The target was a DUF465 domain-containing protein from Sphingomonadales.

Target sequence: MSEHGQDLHSLFPQATDRLHDLKLNDAHFRTLADRYHALLGEITPIEDGTAPASDERLEDLKKQRLALLDQIGTLIAAEPA

Starting minibinder sequence: SRRIRRLRRRIRRLIRRIRRLIAAGADEDEIRRLISRLFELIFDFAQAKGLESKFLEFLMKNRGNLTPEQKVDAAANEFIQLESIQ

The predicted pose of the binder on its target:
């Protein structure tokens, strides 16, 4: 598994062209992608043991992560406007 | 591995708990919260096995108007499929 196994192209491997188009043309997608990346930056150090967090905090971050992936998946599936 | 075994036990325990609460007619908000927790645990399980994309395909295909029992059953079936790979 690659170090970036949680990047959006790895998570949606059949949507490479769509993700490229969304990145270039959809400001809402860019906002969601930025938030997803920021969440990974918070979750990874907690799981690696390099940053402290309560169990409740980590669970909340993971709920947000899955919610963002759901929203991103919706944009991937939607037709361009 | 120890993480995968721990997650498997937690997932199975949570599925049983949610099913018992549904059968007992428990509070819908609590059931919805526990189903959300179930989905995050199964994602962590998929991630530990390198199968995140498979779980996300399941999530996208199962976004319709499902009852809580249907969501739990679909999640349990996906978990069994994830367990069977590798």
């Amino acid at each position: 598994m690659s170090e970036h196994g949680q990047d959006l192209h790895s998570l949606f491997p059949q949507a490479t062209d769509r993700l490229h188009d969304l990145k270039l043309n959809d400001a809402h997608f860019r906002t969601l992608a930025d938030r997803y990346h920021a969440l990974l930056g918070e979750i990874t150090p907690i799981e690696d043991g390099t940053a402290p967090a309560s169990d409740e905090r980590l669970e909340d971050l993971k709920k947000q992560r899955l919610a963002l992936l759901d929203q991103i998946g919706t944009l991937i599936a939607a037709e361009p406007a | 591995s120890r993480r995968i075994r721990r997650l498997r036990r937690r997932i199975r325990r949570l599925i049983r708990r949610i099913r018992r609460l549904i059968a007992a007619g428990a509070d819908e908000d609590e059931i919805r919260r526990l189903i959300s927790r179930l989905f995050e645990l199964i994602f962590d399980f998929a991630q530990a096995k390198g199968l995140e994309s498979k779980f996300l395909e399941f999530l996208m295909k199962n976004r319709g108007n499902l009852t809580p029992e249907q969501k739990v059953d679909a999640a349990a079936n996906e978990f069994i499929q994830l367990e069977s790979i590798q």

All structures and changes in binding described here were computational predictions, and none was checked by experiment.

## Candidate 1: R3E and E40D

In the binder's first helix, Arg3 formed a salt bridge with target Glu47 and lay near target Lys62. In its second, Glu40 rested against target Lys63, close to target Glu59. Substituting both was predicted to weaken binding greatly, so the starting design remained the baseline. No reliable bound arrangement emerged. Charge reversal beside Glu47 or the shorter acid at position 40 could have been responsible.

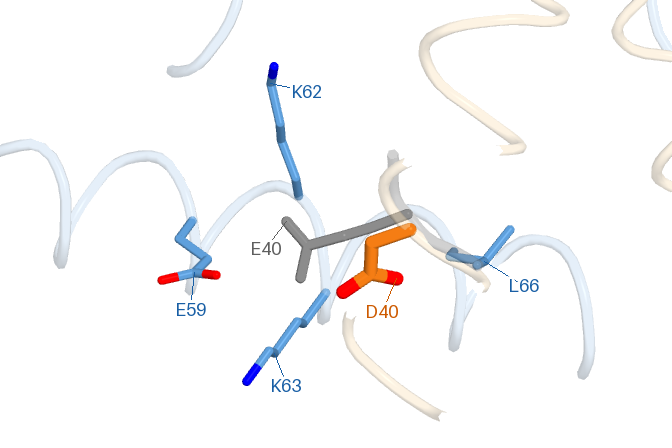
E40D is shown with target Glu59, Lys62, Lys63 and Leu66, with the old side chain in gray, the new in orange and target residues in blue. Dashes in these pictures mark polar contacts in a single prediction; the text goes by what most predictions agree on, which may be fewer bonds.

## Candidate 2: E57R and L59V

Both substitutions fell in the binder's third helix, where Glu57 grazed target Gln14 and Leu59 lay against target Leu66. The candidate was far inferior by the score. Arg57 found no lasting partner, Val59 only brushed target Asp70, and binder Ser53 and Leu56 lost contact with target Pro13 and Phe12, respectively. Valine's short reach may have loosened the helix's fit, although its effect was not separated from that of Arg57.

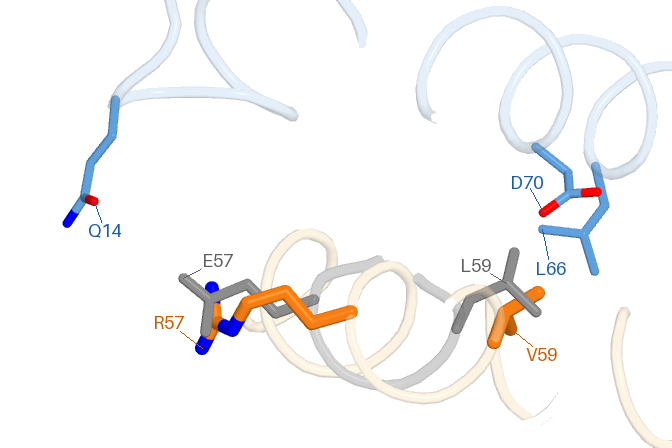
L59V and E57R are shown with target Gln14, Leu66 and Asp70.

## Candidate 3: R37E

Binder Arg37, in the second helix, formed a salt bridge with target Glu59. Reversing its charge was predicted to weaken binding. Glu37 sat near the same target carboxylate, so an attraction had probably become a repulsion.

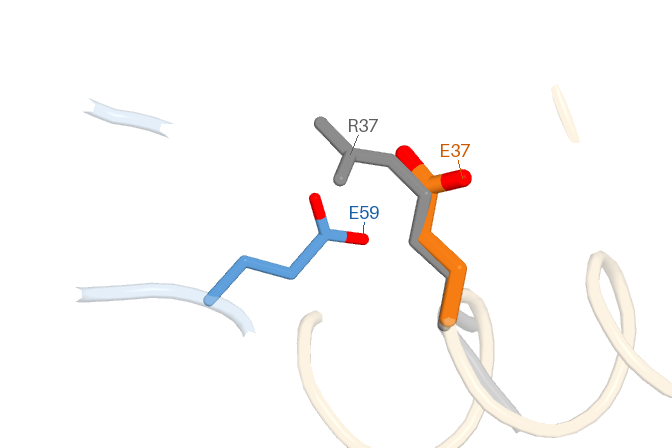
R37E is shown with target Glu59.

## Candidate 4: S53A and L59R

In the binder's third helix, Ser53 touched target Leu11 and Pro13, while Leu59 touched target Leu66. This pair of substitutions was superior by the score and became the baseline.

Ala53 kept serine's contacts. Arg59 still met Leu66 and also reached target Asp70, forming a salt bridge. Alanine favors helices and suits nonpolar neighbors, while arginine offers a hydrocarbon stem with a charged tip. Either could have helped, since neither was tested alone.

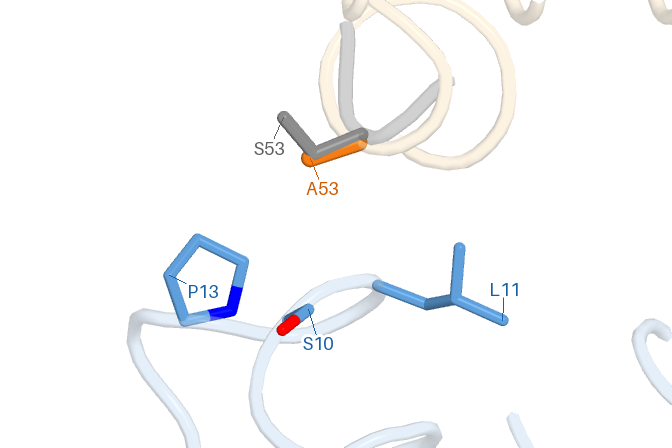
S53A is shown with target Ser10, Leu11 and Pro13.

## Candidate 5: S36T

Ser36, in the binder's second helix, had no persistent contact with the target. Threonine left predicted binding essentially unchanged and was not kept. The larger side chain reached target Lys63, but that contact apparently added little.

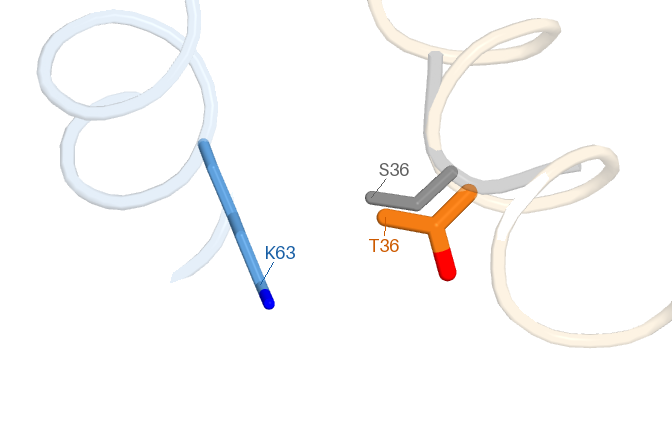
S36T is shown with target Lys63.

## Candidate 6: F43G

The ring of binder Phe43 extended from the second helix onto target Arg65, Leu66 and Leu69. Replacement with glycine was predicted to weaken binding severely, and the binder could not be placed with confidence. Glycine removed the surface that had covered those leucines, and its flexibility may also have destabilized the helix.

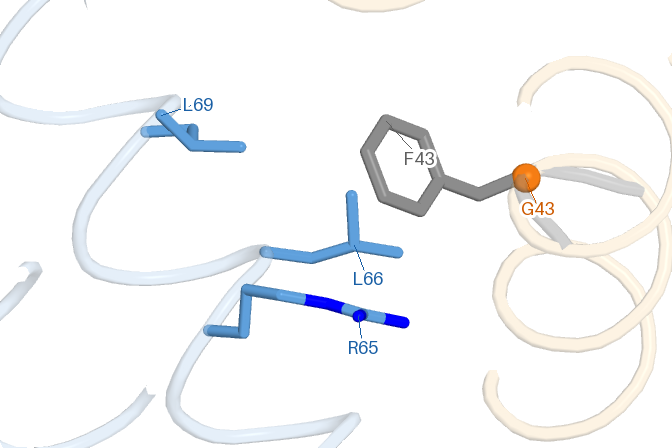
F43G is laid onto the earlier design's pose, with target Arg65, Leu66 and Leu69.

## Candidate 7: E40K

Binder Glu40, which leaned on target Lys63, was changed to lysine. By the score, the result was far inferior, and its bound position was uncertain. Although target Glu59 was nearby, target Lys62 and Lys63 probably made this a poor place for a positive charge.

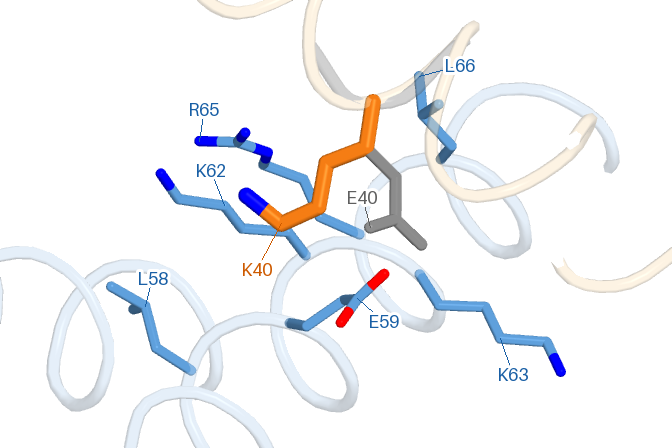
E40K is laid onto the earlier design's pose, with target Leu58, Glu59, Lys62, Lys63, Arg65 and Leu66.

## Candidate 8: R37M and F43K

Binder Arg37 lay along target Glu59 and paired with its charge, while binder Phe43 covered target Arg65, Leu66 and Leu69. Together, the substitutions were predicted to weaken binding sharply. No dependable complex was obtained. Methionine could not form the salt bridge, and lysine brought charge to a largely nonpolar patch, but this candidate could not distinguish the two effects.

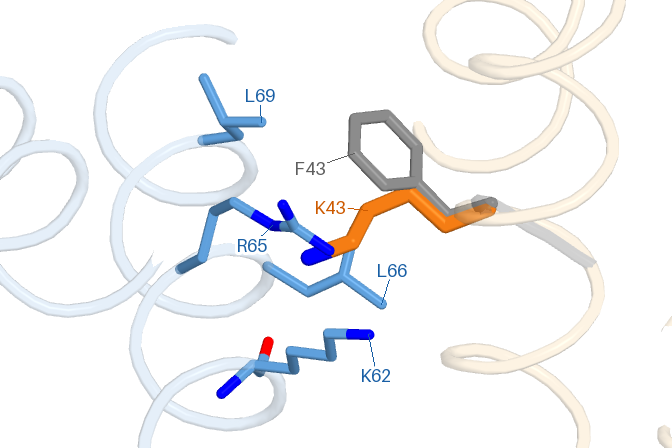
F43K is laid onto the earlier design's pose, with target Lys62, Arg65, Leu66 and Leu69.

## Candidate 9: A53D

Binder Ala53, nestled against target Leu11 and Pro13, became aspartate. The candidate was much inferior by the score. Asp53 touched the same residues, so the contacts alone did not explain the drop. A likely cost was stripping water from a carboxylate beside nonpolar groups, and aspartate is also a poor helix former.

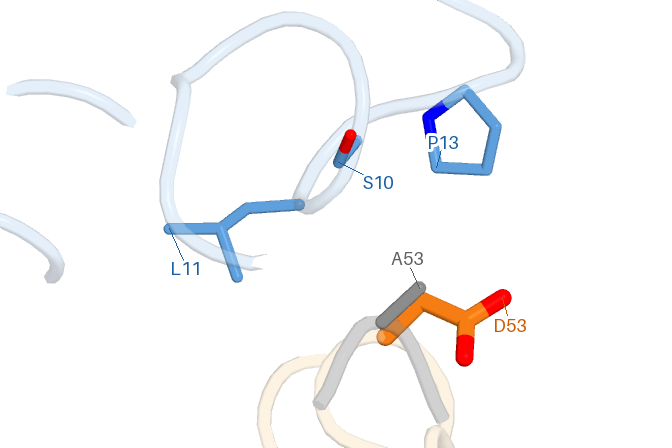
A53D is shown with target Ser10, Leu11 and Pro13.

## Candidate 10: D44A

Asp44, in the binder's second helix, touched target Lys62 and formed salt bridges with it and with target Arg65, despite lying near target Glu47. Alanine was predicted to weaken binding drastically, leaving no convincing docked structure. The attraction to those basic residues presumably outweighed any repulsion from Glu47.

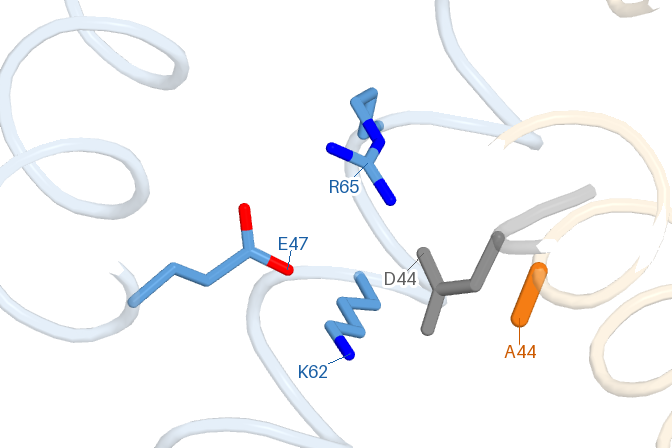
D44A is shown with target Glu47, Lys62 and Arg65.

## Candidate 11: F43K

Here lysine alone replaced binder Phe43, the ring over target Arg65, Leu66 and Leu69. It proved far inferior by the score, again without a trustworthy placement. F43K was therefore sufficient for a loss like that of candidate 8. Its charge probably suited neither the leucines nor the positive Arg65.

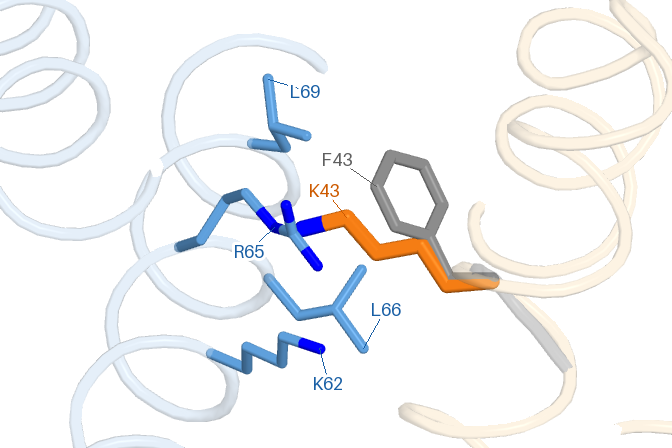
F43K is laid onto the earlier design's pose, with target Lys62, Arg65, Leu66 and Leu69.

## Candidate 12: R37K

Binder Arg37, the salt-bridge partner of target Glu59, became lysine. Predicted binding was about the same, and arginine stayed. Lys37 only skimmed Glu59. Taken with R37E, this suggested that the sign of the charge mattered more than a close ion pair.

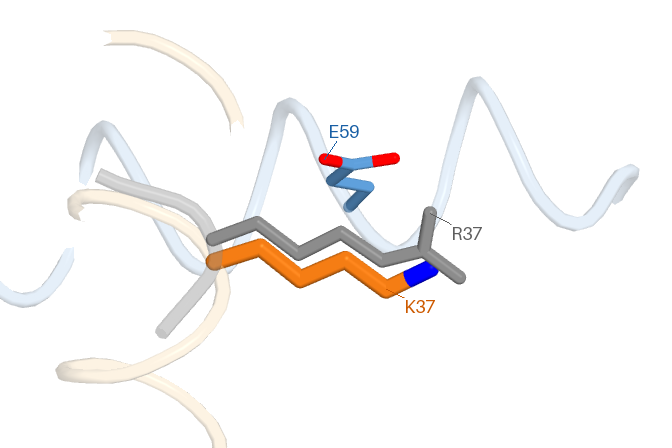
R37K is shown with target Glu59.

## Candidate 13: L56D

From the binder's third helix, Leu56 fitted against target Leu11, Phe12 and Leu69. Aspartate there was predicted to weaken binding greatly. The complex could no longer be modelled with confidence, most likely because a short, charged group faced a hydrophobic cluster with nothing to replace its water.

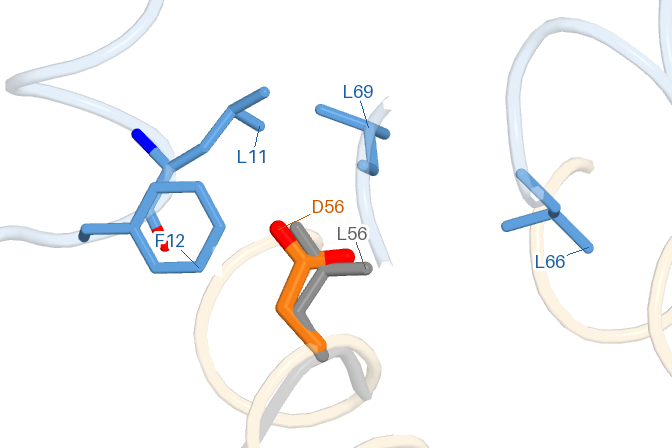
L56D is laid onto the earlier design's pose, with target Leu11, Phe12, Leu66 and Leu69.

## Candidate 14: L56M

Methionine was next tried in place of binder Leu56, among target Leu11, Phe12 and Leu69. It was predicted to strengthen binding and joined S53A and L59R in the baseline.

Met56 kept the same partners, but its surroundings adjusted. Binder Phe43 reached target Leu11, and binder Phe55 met target Leu66, which binder Arg59 no longer touched. The flexible, unbranched side chain may have let the nonpolar surfaces settle together more closely.

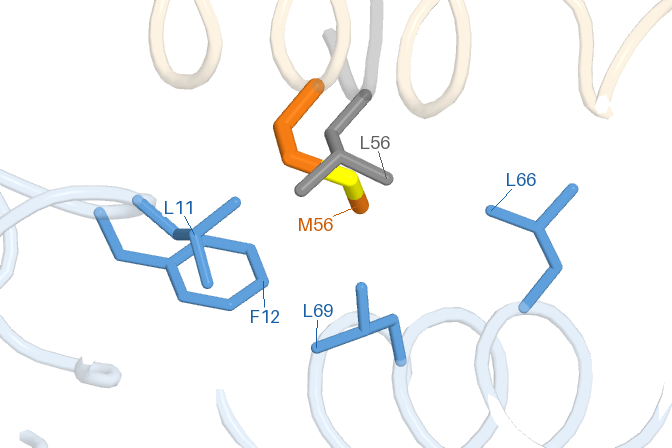
L56M is shown with target Leu11, Phe12, Leu66 and Leu69.

## Candidate 15: E40F and F43M

Binder Glu40 now touched target Lys62, Lys63 and Leu66, with a hydrogen bond to the Lys63 backbone and target Glu59 close by. Binder Phe43 contacted target Leu11, Arg65, Leu66 and Leu69. The double substitution was level with the baseline by the score and was not adopted.

Phe40 lay against target Glu59, Lys62 and Lys63. Met43 retained only Arg65 and Leu69, while binder Arg59 regained Leu66. A gain at one position may have offset a loss at the other, or both may have been neutral.

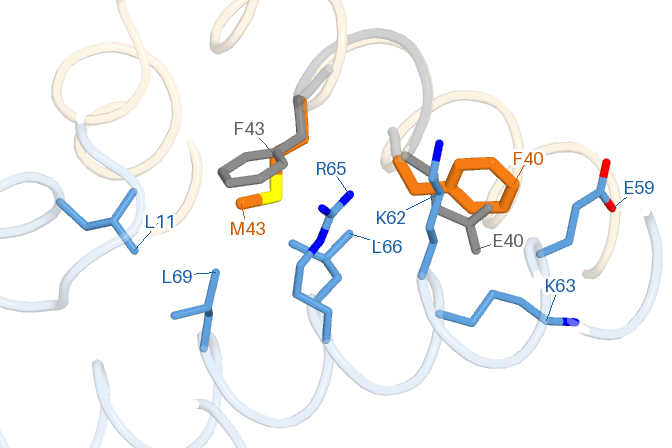
E40F and F43M are shown with target Leu11, Glu59, Lys62, Lys63, Arg65, Leu66 and Leu69.

## Candidate 16: R59P

Binder Arg59, which touched target Asp70 and formed a salt bridge with it, became proline. The substitution was predicted to weaken binding severely.

Pro59 made no sustained target contact, and the binder shifted. Binder Phe43 left target Leu11, binder Met60 left target Gly73, and binder Arg63 lost its hydrogen bond to target Thr74. Proline lacks the backbone hydrogen that a helix needs, so distortion probably compounded the loss of the ion pair.

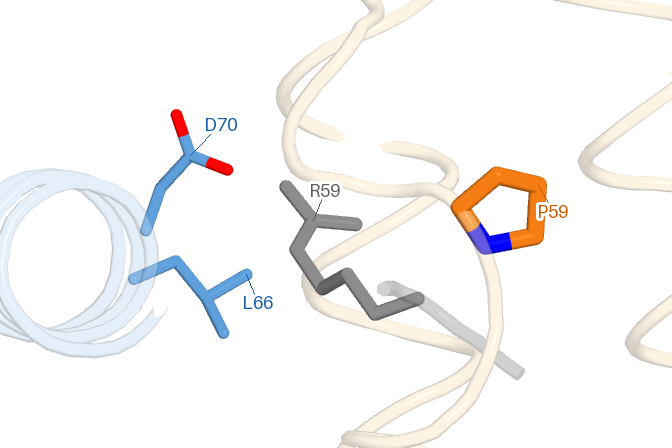
R59P is shown with target Leu66 and Asp70.

## Candidate 17: Q47A

Gln47, in the binder's second helix, touched target Gln6 and formed a hydrogen bond with it. Alanine made little difference by the score and was not retained. Ala47 scarcely reached Gln6. Binder Phe43 picked up that contact and binder Met60 met target Asp70, while binder Phe55 lost target Leu66. The hydrogen bond appeared dispensable, perhaps because water could replace it.

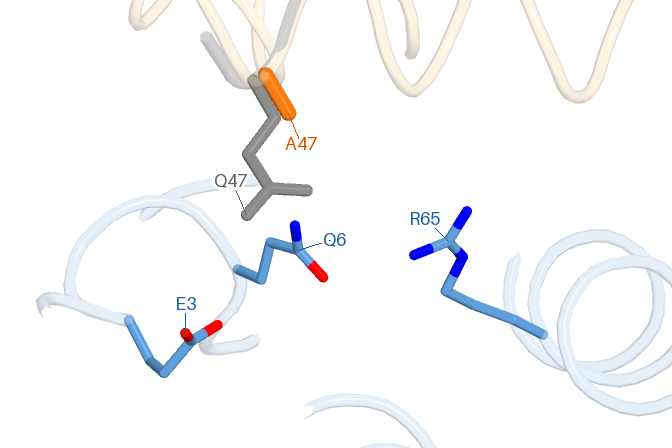
Q47A is shown with target Glu3, Gln6 and Arg65.

## Candidate 18: E40V

Valine replaced binder Glu40, which lay near target Glu59, touched target Lys62, Lys63 and Leu66, and was hydrogen-bonded to the Lys63 backbone. The candidate was superior by the score and became the baseline.

Val40 rested on Lys62 and Lys63. Binder Ser36 also reached Lys63, although binder Phe43 lost target Leu69. Valine probably suited the hydrocarbon stems of the lysines while removing the repulsion from Glu59. Lysine at this position would have removed that repulsion too, but at the likely price of a new one with the target's lysines.

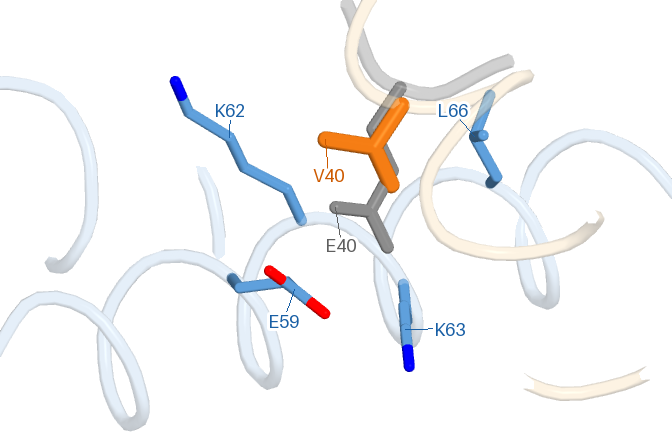
E40V is shown with target Glu59, Lys62, Lys63 and Leu66.

## Candidate 19: Q47I

Binder Gln47, still hydrogen-bonded to target Gln6, was changed to isoleucine. Predicted binding held roughly steady, so glutamine remained. Ile47 lay against Gln6 without the hydrogen bond, and binder Phe43 recovered target Leu69. As with alanine, the position seemed tolerant of a nonpolar side chain.

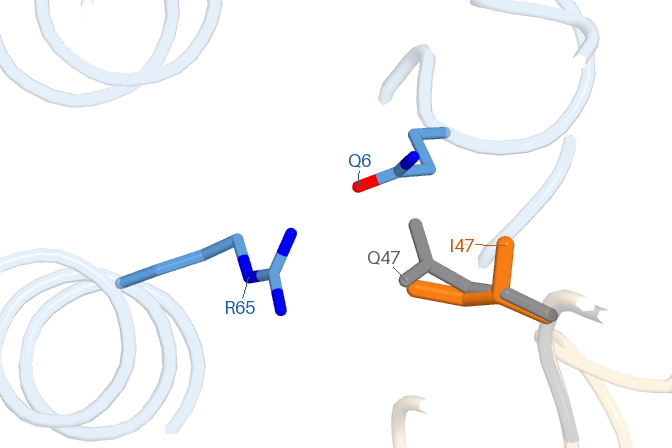
Q47I is shown with target Gln6 and Arg65.

## The resulting design

Candidate 18 was the best overall, carrying E40V, S53A, L56M and L59R. It was far superior to the starting design by the score, and its interface was predicted with confidence.

Final sequence: SRRIRRLRRRIRRLIRRIRRLIAAGADEDEIRRLISRLFVLIFDFAQAKGLEAKFMEFRMKNRGNLTPEQKVDAAANEFIQLESIQ

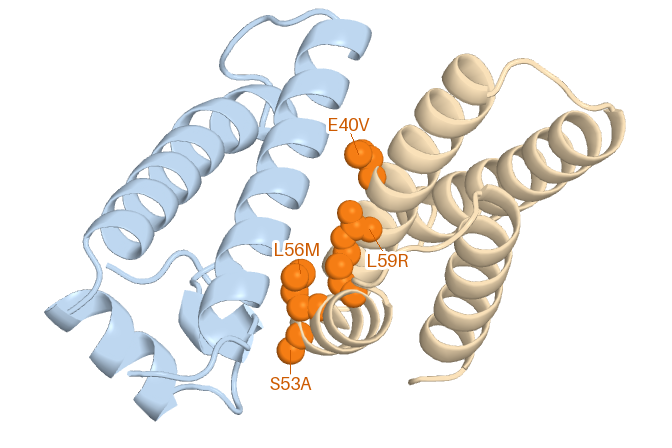
The whole final complex is shown with the target in pale blue, the binder in pale orange and side chains that differ from the start as orange spheres.

## What the predictions favored

The predictions favored hydrophobic side chains at binder positions 43 and 56, facing target Leu11, Phe12, Leu66 and Leu69. Phenylalanine suited position 43, and methionine surpassed leucine at 56. Small, uncharged alanine suited position 53 beside target Leu11 and Pro13, and valine suited position 40 against target Lys62 and Lys63.

Around this core, they favored complementary charges: aspartate at binder position 44 for target Lys62 and Arg65, and arginine or lysine at 37 for target Glu59. Arginines at binder positions 59 and 3 paired with target Asp70 and Glu47, although the benefit of Arg59 over leucine and the need for Arg3 were never isolated. Binder positions 36 and 47 tolerated the substitutions tried.

The binder changes to avoid, by these predictions, were glycine or lysine at 43, aspartate at 53 or 56, lysine at 40, glutamate at 37, loss of the acid at 44, and proline within the helix at 59.